Mutating a Minibinder Against a Putative Pterin-4-alpha-carbinolamine Dehydratase

The target was a putative bacterial pterin-4-alpha-carbinolamine dehydratase.

Target sequence: MDRLRRRAYAWSMDIPEGWTLSEDGKALTRTLRLADFSEAFALLSRVALHAEKVDHHPEFTSVWNRIDFRLTSHDAGGVTRRDIALAEAINQLAS

Starting minibinder: DEEERMRMRMPAASSSEEWRARFIEELAAAGLGAEAIYEEQGKSREERERLAEELLAPADALSRSIQGRYEELREFQEAAREFGAR

Computed backbone of the complex, before any changes:
Amino acid sequence: MDRLRRRAYAWSMDIPEGWTLSEDGKALTRTLRLADFSEAFALLSRVALHAEKVDHHPEFTSVWNRIDFRLTSHDAGGVTRRDIALAEAINQLAS
Amino acid sequence: DEEERMRMRMPAASSSEEWRARFIEELAAAGLGAEAIYEEQGKSREERERLAEELLAPADALSRSIQGRYEELREFQEAAREFGAR
Repeated sequence: MDRLRRRAYAWSMDIPEGWTLSEDGKALTRTLRLADFSEAFALLSRVALHAEKVDHHPEFTSVWNRIDFRLTSHDAGGVTRRDIALAEAINQLAS
Repeated sequence: DEEERMRMRMPAASSSEEWRARFIEELAAAGLGAEAIYEEQGKSREERERLAEELLAPADALSRSIQGRYEELREFQEAAREFGAR
């Protein structure tokens, strides 16, 4: 079945802790709730500096202490190892 | 809604430069929204100024860091191009 191959491929990339594949399988998503606005603002600033360093940027929405991240590689039409690496980096910056 | 004034939204961008410019705008707008909320909560002028400085300093530092890196890279590329033309 073609579905087994697609699922095995996604699972073989070891989705970082706290992240989920989107329903269409094309993005990694995570919602974070920080202690307050200052903490969310600080995290997003650190993520932006990292994204510039590696030239790979997330999509996100942030309201007060909540951040909804969405990581995908538009040139590949889905999740790549660059998205996995960015998710791992966000986890480290949020810790 | 108070939380809406602190909203930041970063959609997909066609280039790193577009993403960066949008992020700097969103970061600045969120900081101003936060200051307005603090004023409505009755925080003193001195306290609001301190909080504003704390919120806006990362955006200013990010803008300087990114712009400085681009200028240095551009200058380095120019020098390398002239040198490597041999």

All structures and binding outcomes were computed predictions, not measurements.

1. The first candidate carried R9Q+F23Y. Binder Arg9 grazed target Phe60 and Thr61, while Phe23 packed against target Leu44, Ala48 and Phe60. The pair was predicted to destabilize the complex, and the starting design remained the current lead. No reliable pose emerged, although a hydroxyl may be costly to bury in so nonpolar a site.

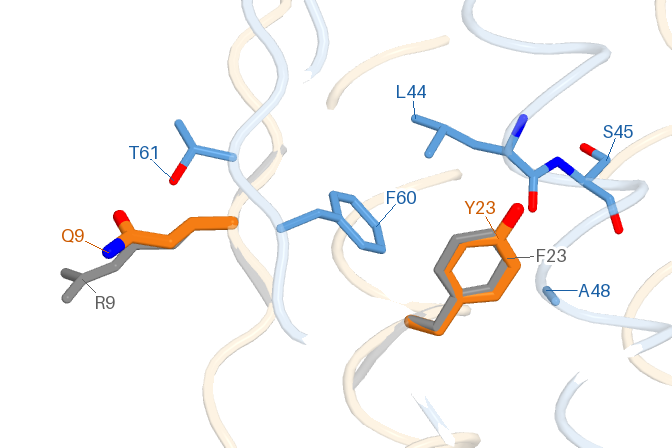
F23Y+R9Q near target Leu44, Ser45, Ala48, Phe60 and Thr61, with old side chains gray, new ones orange and target residues blue. These views use one predicted model apiece and draw its polar contacts as dashes; a bond that most other predictions lack is treated as absent in the text.

2. L55F+L62F enlarged two leucines in binder helix 3, the first touching target Phe37 and Phe41, the second target Ala48 and Leu49. The result was modelled as about an equally good binder and was not adopted. Both rings kept those partners, and Phe62 also reached target Glu52, so the extra bulk seemed tolerated but unrewarded.

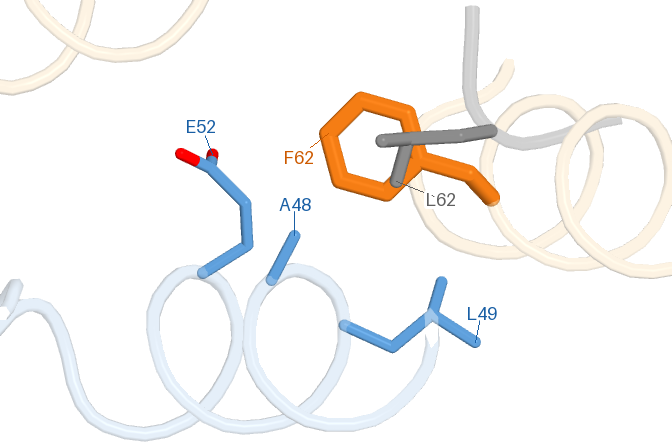
L62F beside target Ala48, Leu49 and Glu52.

3. P11D+L27R+I66V altered binder Pro11, which brushed target Glu59; Leu27, which rested on target Phe41; and Ile66, which met target Glu52. Predicted affinity was far lower, and the candidate was discarded. Its pose was uncertain, but an acid beside Glu59 and a charge replacing hydrophobic packing were both plausible liabilities.

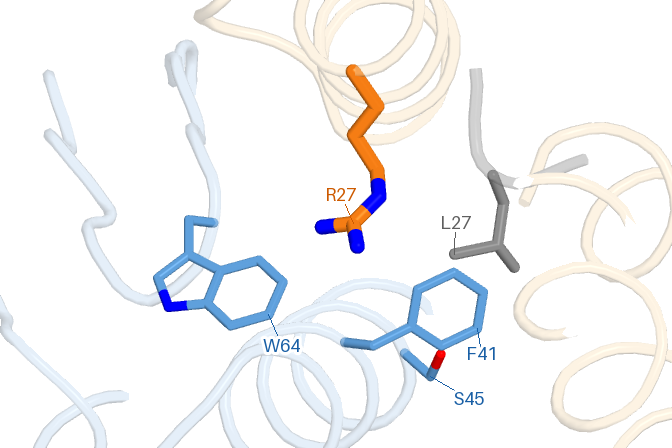
L27R laid onto the earlier design's pose, with target Phe41, Ser45 and Trp64.

4. M6F+S16E replaced binder Met6, which lay against target Phe37 and Trp64, and Ser16, which skirted target Glu52, Asp55 and His57. Compared with the current lead, the pair was predicted to reduce affinity and was dropped. The binder could not be placed confidently, and either mutation might have been responsible.

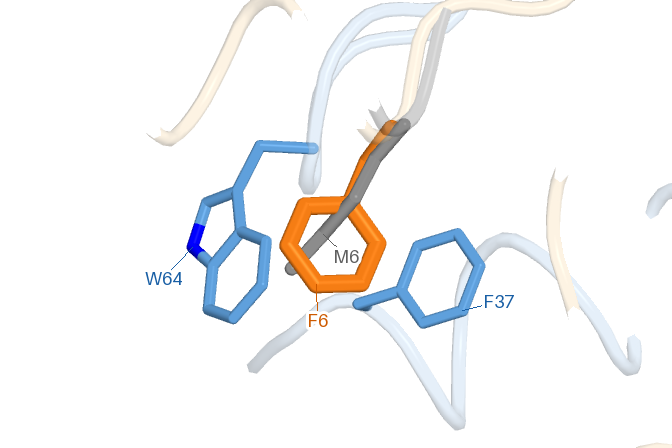
M6F near target Phe37 and Trp64.

5. R7K+M10R changed binder Arg7, which touched target Val63, and Met10, which packed on target Phe60 and paired with it through backbone hydrogen bonding. The computed complex was greatly destabilized, so neither mutation was kept. No dependable pose was found. Since lysine preserves arginine's charge, the new charge beside Phe60 was the likelier cause.

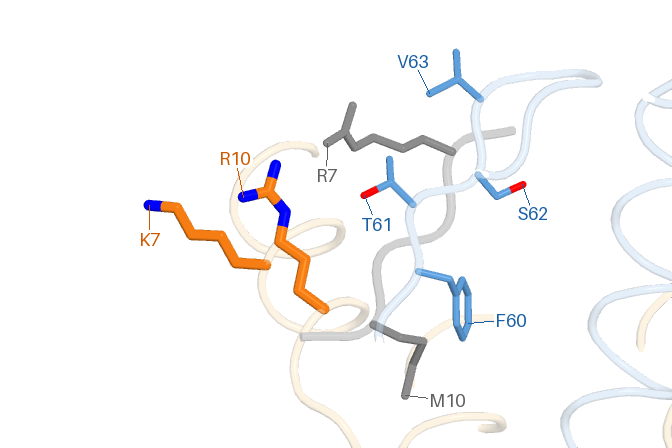
M10R+R7K alongside target Phe60, Thr61, Ser62 and Val63.

6. S16E was next tested alone, at the binder serine bordering target Glu52, Asp55 and His57. It gave a weaker predicted binder, again without a trustworthy pose, and was rejected. Repulsion from the nearby target carboxylates was a reasonable explanation. This mutation could also have accounted for the loss in candidate 4, leaving M6F unjudged.

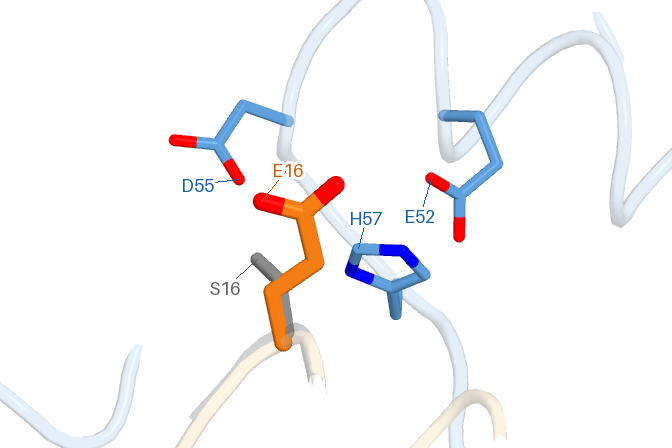
S16E near target Glu52, Asp55 and His57.

7. L27F exchanged the binder helix 2 leucine that rested on target Phe41. Predicted affinity was higher, and this candidate became the current lead. Phe27 retained that contact and extended to target Ser45. The broader ring probably covered this face of the target helix more fully while providing an aromatic partner for Phe41.

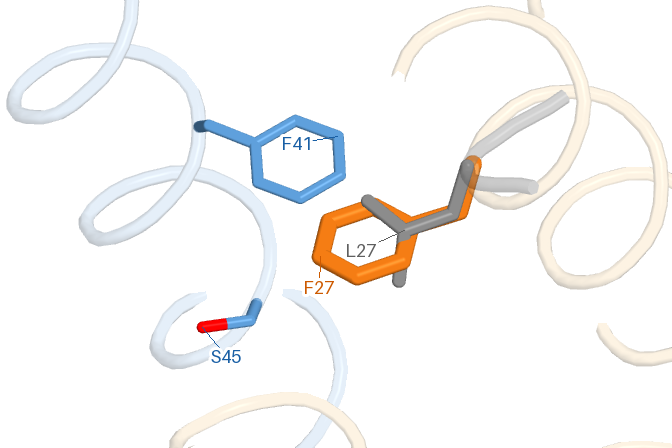
L27F with target Phe41 and Ser45.

8. M10L+A12P+F27L altered binder Met10, paired with target Phe60; Ala12, packed against target Glu59 and His74; and Phe27, lying over target Phe41 and Ser45. Relative to the current lead, the combination was predicted to reduce affinity sharply and was abandoned. No convincing pose remained. It undid the previous gain, and proline may also have distorted the loop following the paired strand.

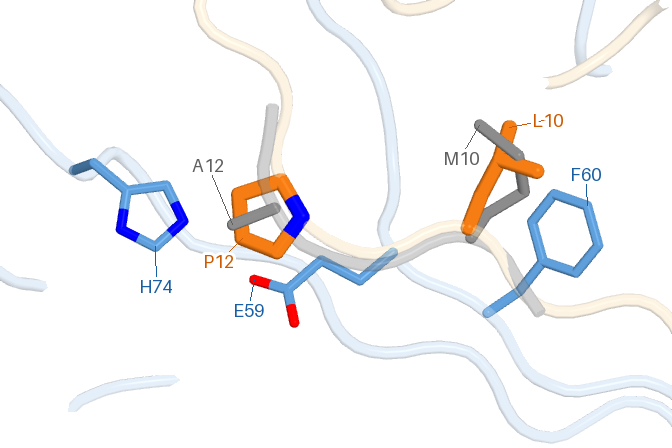
M10L+A12P near target Glu59, Phe60 and His74.

9. R20L+F23M+A61S replaced binder Arg20, salt-bridged to target Glu52; Phe23, seated among target Leu44, Ala48 and Phe60; and Ala61, which grazed target Leu49. These mutations destabilized the modelled complex and were not retained. Met23 kept the ring's partners and Ser61 packed on Leu49, but Leu20 scarcely reached Glu52. The lost salt bridge probably outweighed small packing gains elsewhere.

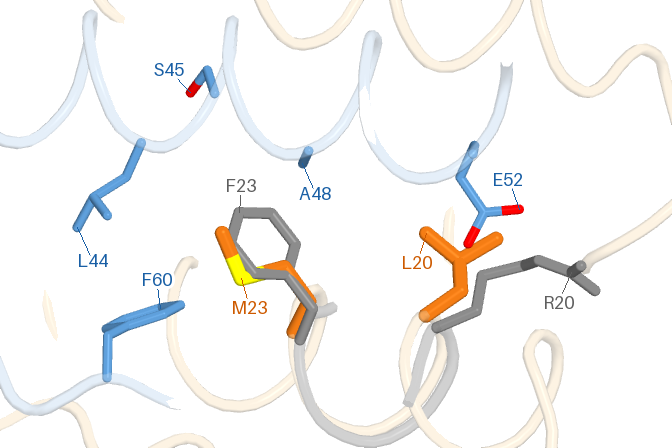
F23M+R20L with target Leu44, Ser45, Ala48, Glu52 and Phe60.

10. P11L+A30V changed binder Pro11, at the fringe of target Glu59, and Ala30, which packed on target Phe37. The candidate was computed to be a weaker binder and was set aside. Leu11 remained peripheral, while Val30 added target Phe41. Despite other new contacts, binder Met8 lost target Leu44, hinting that the larger residue at position 30 disturbed nearby packing.

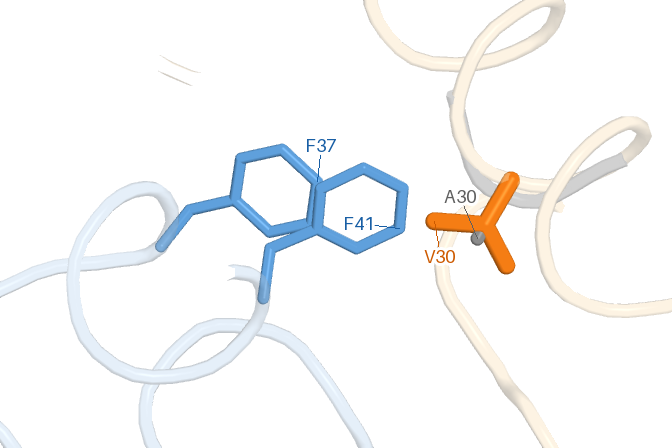
A30V against target Phe37 and Phe41.

11. A30I alone enlarged the same binder alanine facing target Phe37. Predicted affinity was lower, so the current lead stood. Ile30 also reached target Phe41, but binder Met8 and Phe23 both lost target Leu44. As with valine, a branched side chain may have wedged the surfaces apart, gaining contact locally at its neighbours' expense.

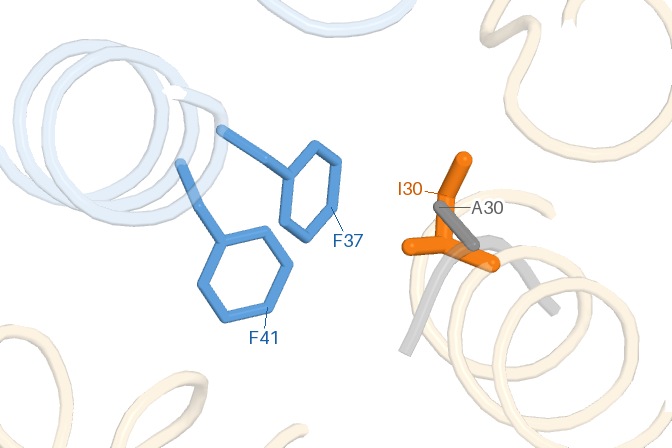
A30I against target Phe37 and Phe41.

12. F27L+A61E replaced binder Phe27, which spanned target Phe41 and Ser45, and Ala61, in slight contact with target Leu49. Against the current lead, the pair was expected to reduce affinity and was not carried forward. Glu61 packed on Leu49, but Leu27 no longer reached Ser45. Reversing candidate 7 could explain the decline, so the glutamate's own effect remained unclear.

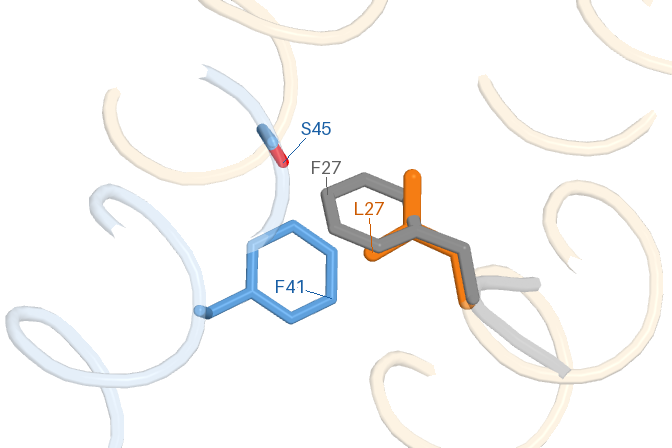
F27L near target Phe41 and Ser45.

13. R7Q+F23Y changed binder Arg7, next to target Val63, and Phe23, against target Leu44, Ala48 and Phe60. The pair destabilized the predicted complex and was discarded. Gln7 still touched Val63, while Tyr23 kept Ala48 and Phe60 and hydrogen-bonded to the target backbone at Leu44 and Ser45. That helical backbone presumably had partners already, so the bonds may not have repaid burial of the hydroxyl.

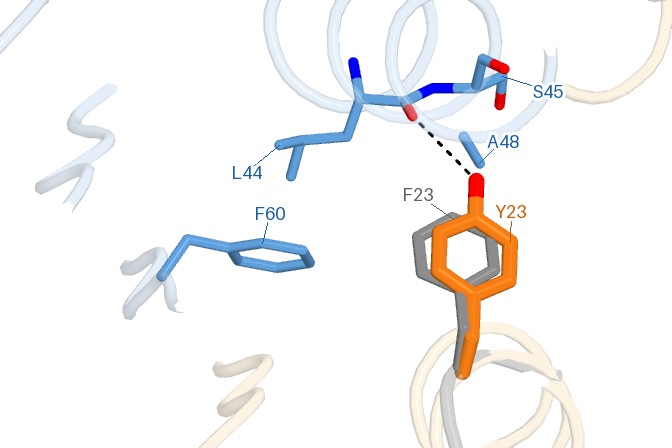
F23Y among target Leu44, Ser45, Ala48 and Phe60.

14. M6Q+P58E replaced binder Met6, against target Phe37 and Trp64, and binder Pro58, which barely reached target Ser45. The result was a far stronger predicted binder and became the current lead. Gln6 packed on target Val63 and Trp64, hydrogen-bonding to the latter's backbone. Glu58 packed on target Phe41 and Ala42, hydrogen-bonded to Ser45 and formed a salt bridge with Arg46. Binder Ile37 and Tyr38 also gained Trp64, and binder Glu54 bonded to target Ser38. Well-matched polar groups probably helped, as might removing proline from helix 3, but neither mutation was tested alone.

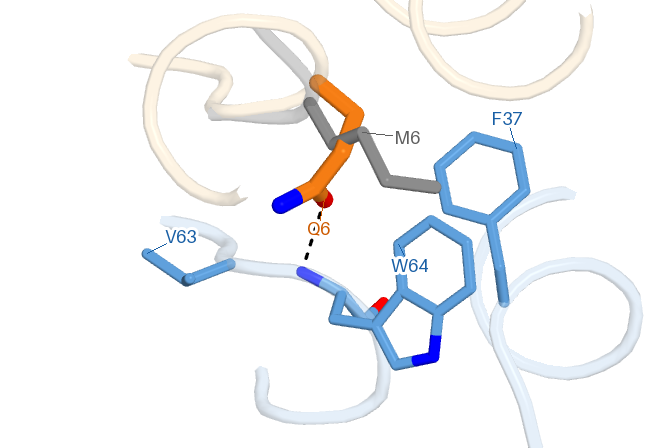
M6Q near target Phe37, Val63 and Trp64.

15. E58R+A61S+S65Y altered binder Glu58, bonded to target Ser45 and Arg46, together with Ala61 and Ser65, both just touching target Leu49. Computed affinity was lower, and the current lead was kept. Tyr65 packed on Leu49 and Ser61 remained marginal. Arg58 still packed against the target helix but made neither polar interaction, and binder Glu54 lost its bond to target Ser38. Reversing the charge beside Arg46 was the likeliest cause.

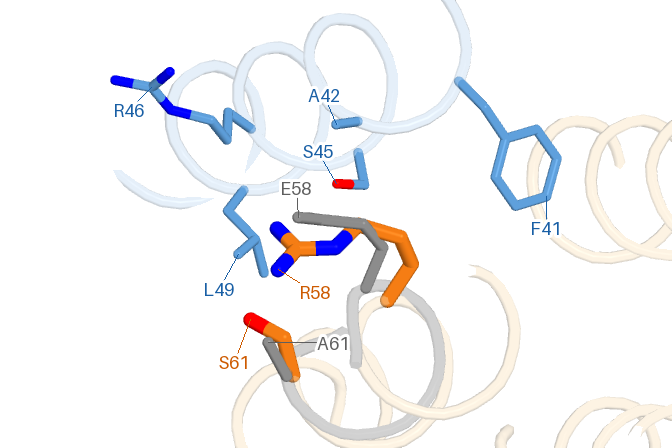
E58R+A61S with target Phe41, Ala42, Ser45, Arg46 and Leu49.

16. M10V+S65G+A80V changed binder Met10, paired with target Phe60; Ser65, at the edge of target Leu49; and Ala80, which had no consistent target contact. Compared with the current lead, the combination was predicted to enhance affinity and was adopted. Val10 preserved both packing and backbone bonding, Gly65 and Val80 contributed little or no contact, and binder Arg9 now packed on target Thr61. Valine's preference for strands may have steadied the pairing, though the contacts did not single out a cause.

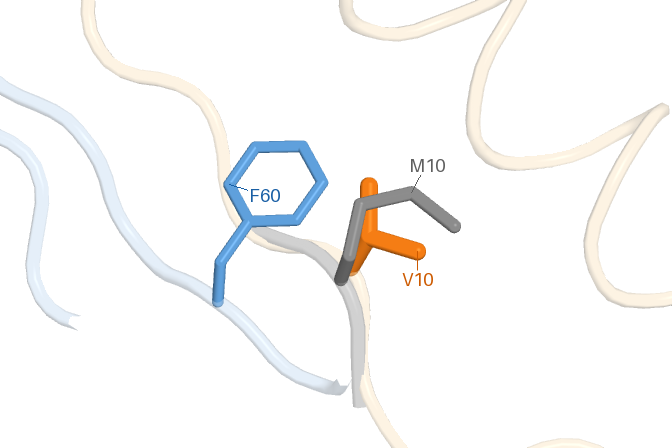
M10V against target Phe60.

Candidate 16 was the best design overall, carrying M6Q+M10V+L27F+P58E+S65G+A80V. Its interface was modelled with confidence, and its predicted binding was far better than that of the starting design.

Final minibinder: DEEERQRMRVPAASSSEEWRARFIEEFAAAGLGAEAIYEEQGKSREERERLAEELLAEADALSRGIQGRYEELREFQEAVREFGAR

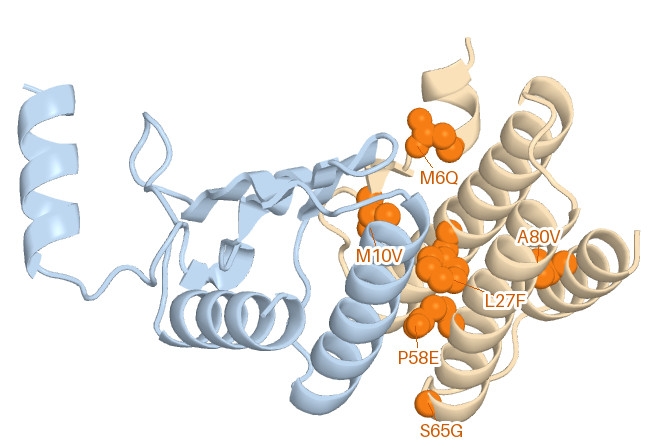
The final complex, with the target pale blue, the binder pale orange and side chains that differ from the start as orange spheres.

The predictions favored a binder that paired a strand with the target's and covered the adjoining hydrophobic helix face. Binder Met8 and Val10 supplied nonpolar side chains and backbone bonds to target Ser62 and Phe60, respectively. Binder Trp19 and Phe23 covered the region around target Ala48, with Phe27 and Leu55 on target Phe41. Phenylalanine was preferable to leucine at binder position 27, whereas position 30, facing target Phe37, appeared to need a small residue such as alanine.

Around this core, the favored designs matched the target's polar groups: binder Arg20 with target Glu52, Glu58 with target Ser45 and Arg46, Gln6 with the backbone of target Trp64, and Ser16 with target Asp55. The clearest changes to avoid were glutamate at binder position 16 and isoleucine at 30, each tested alone. On the less certain evidence of combined mutations, the predictions also disfavored arginine at 10, 27 or 58, tyrosine at 23, proline at 12 and loss of Arg20.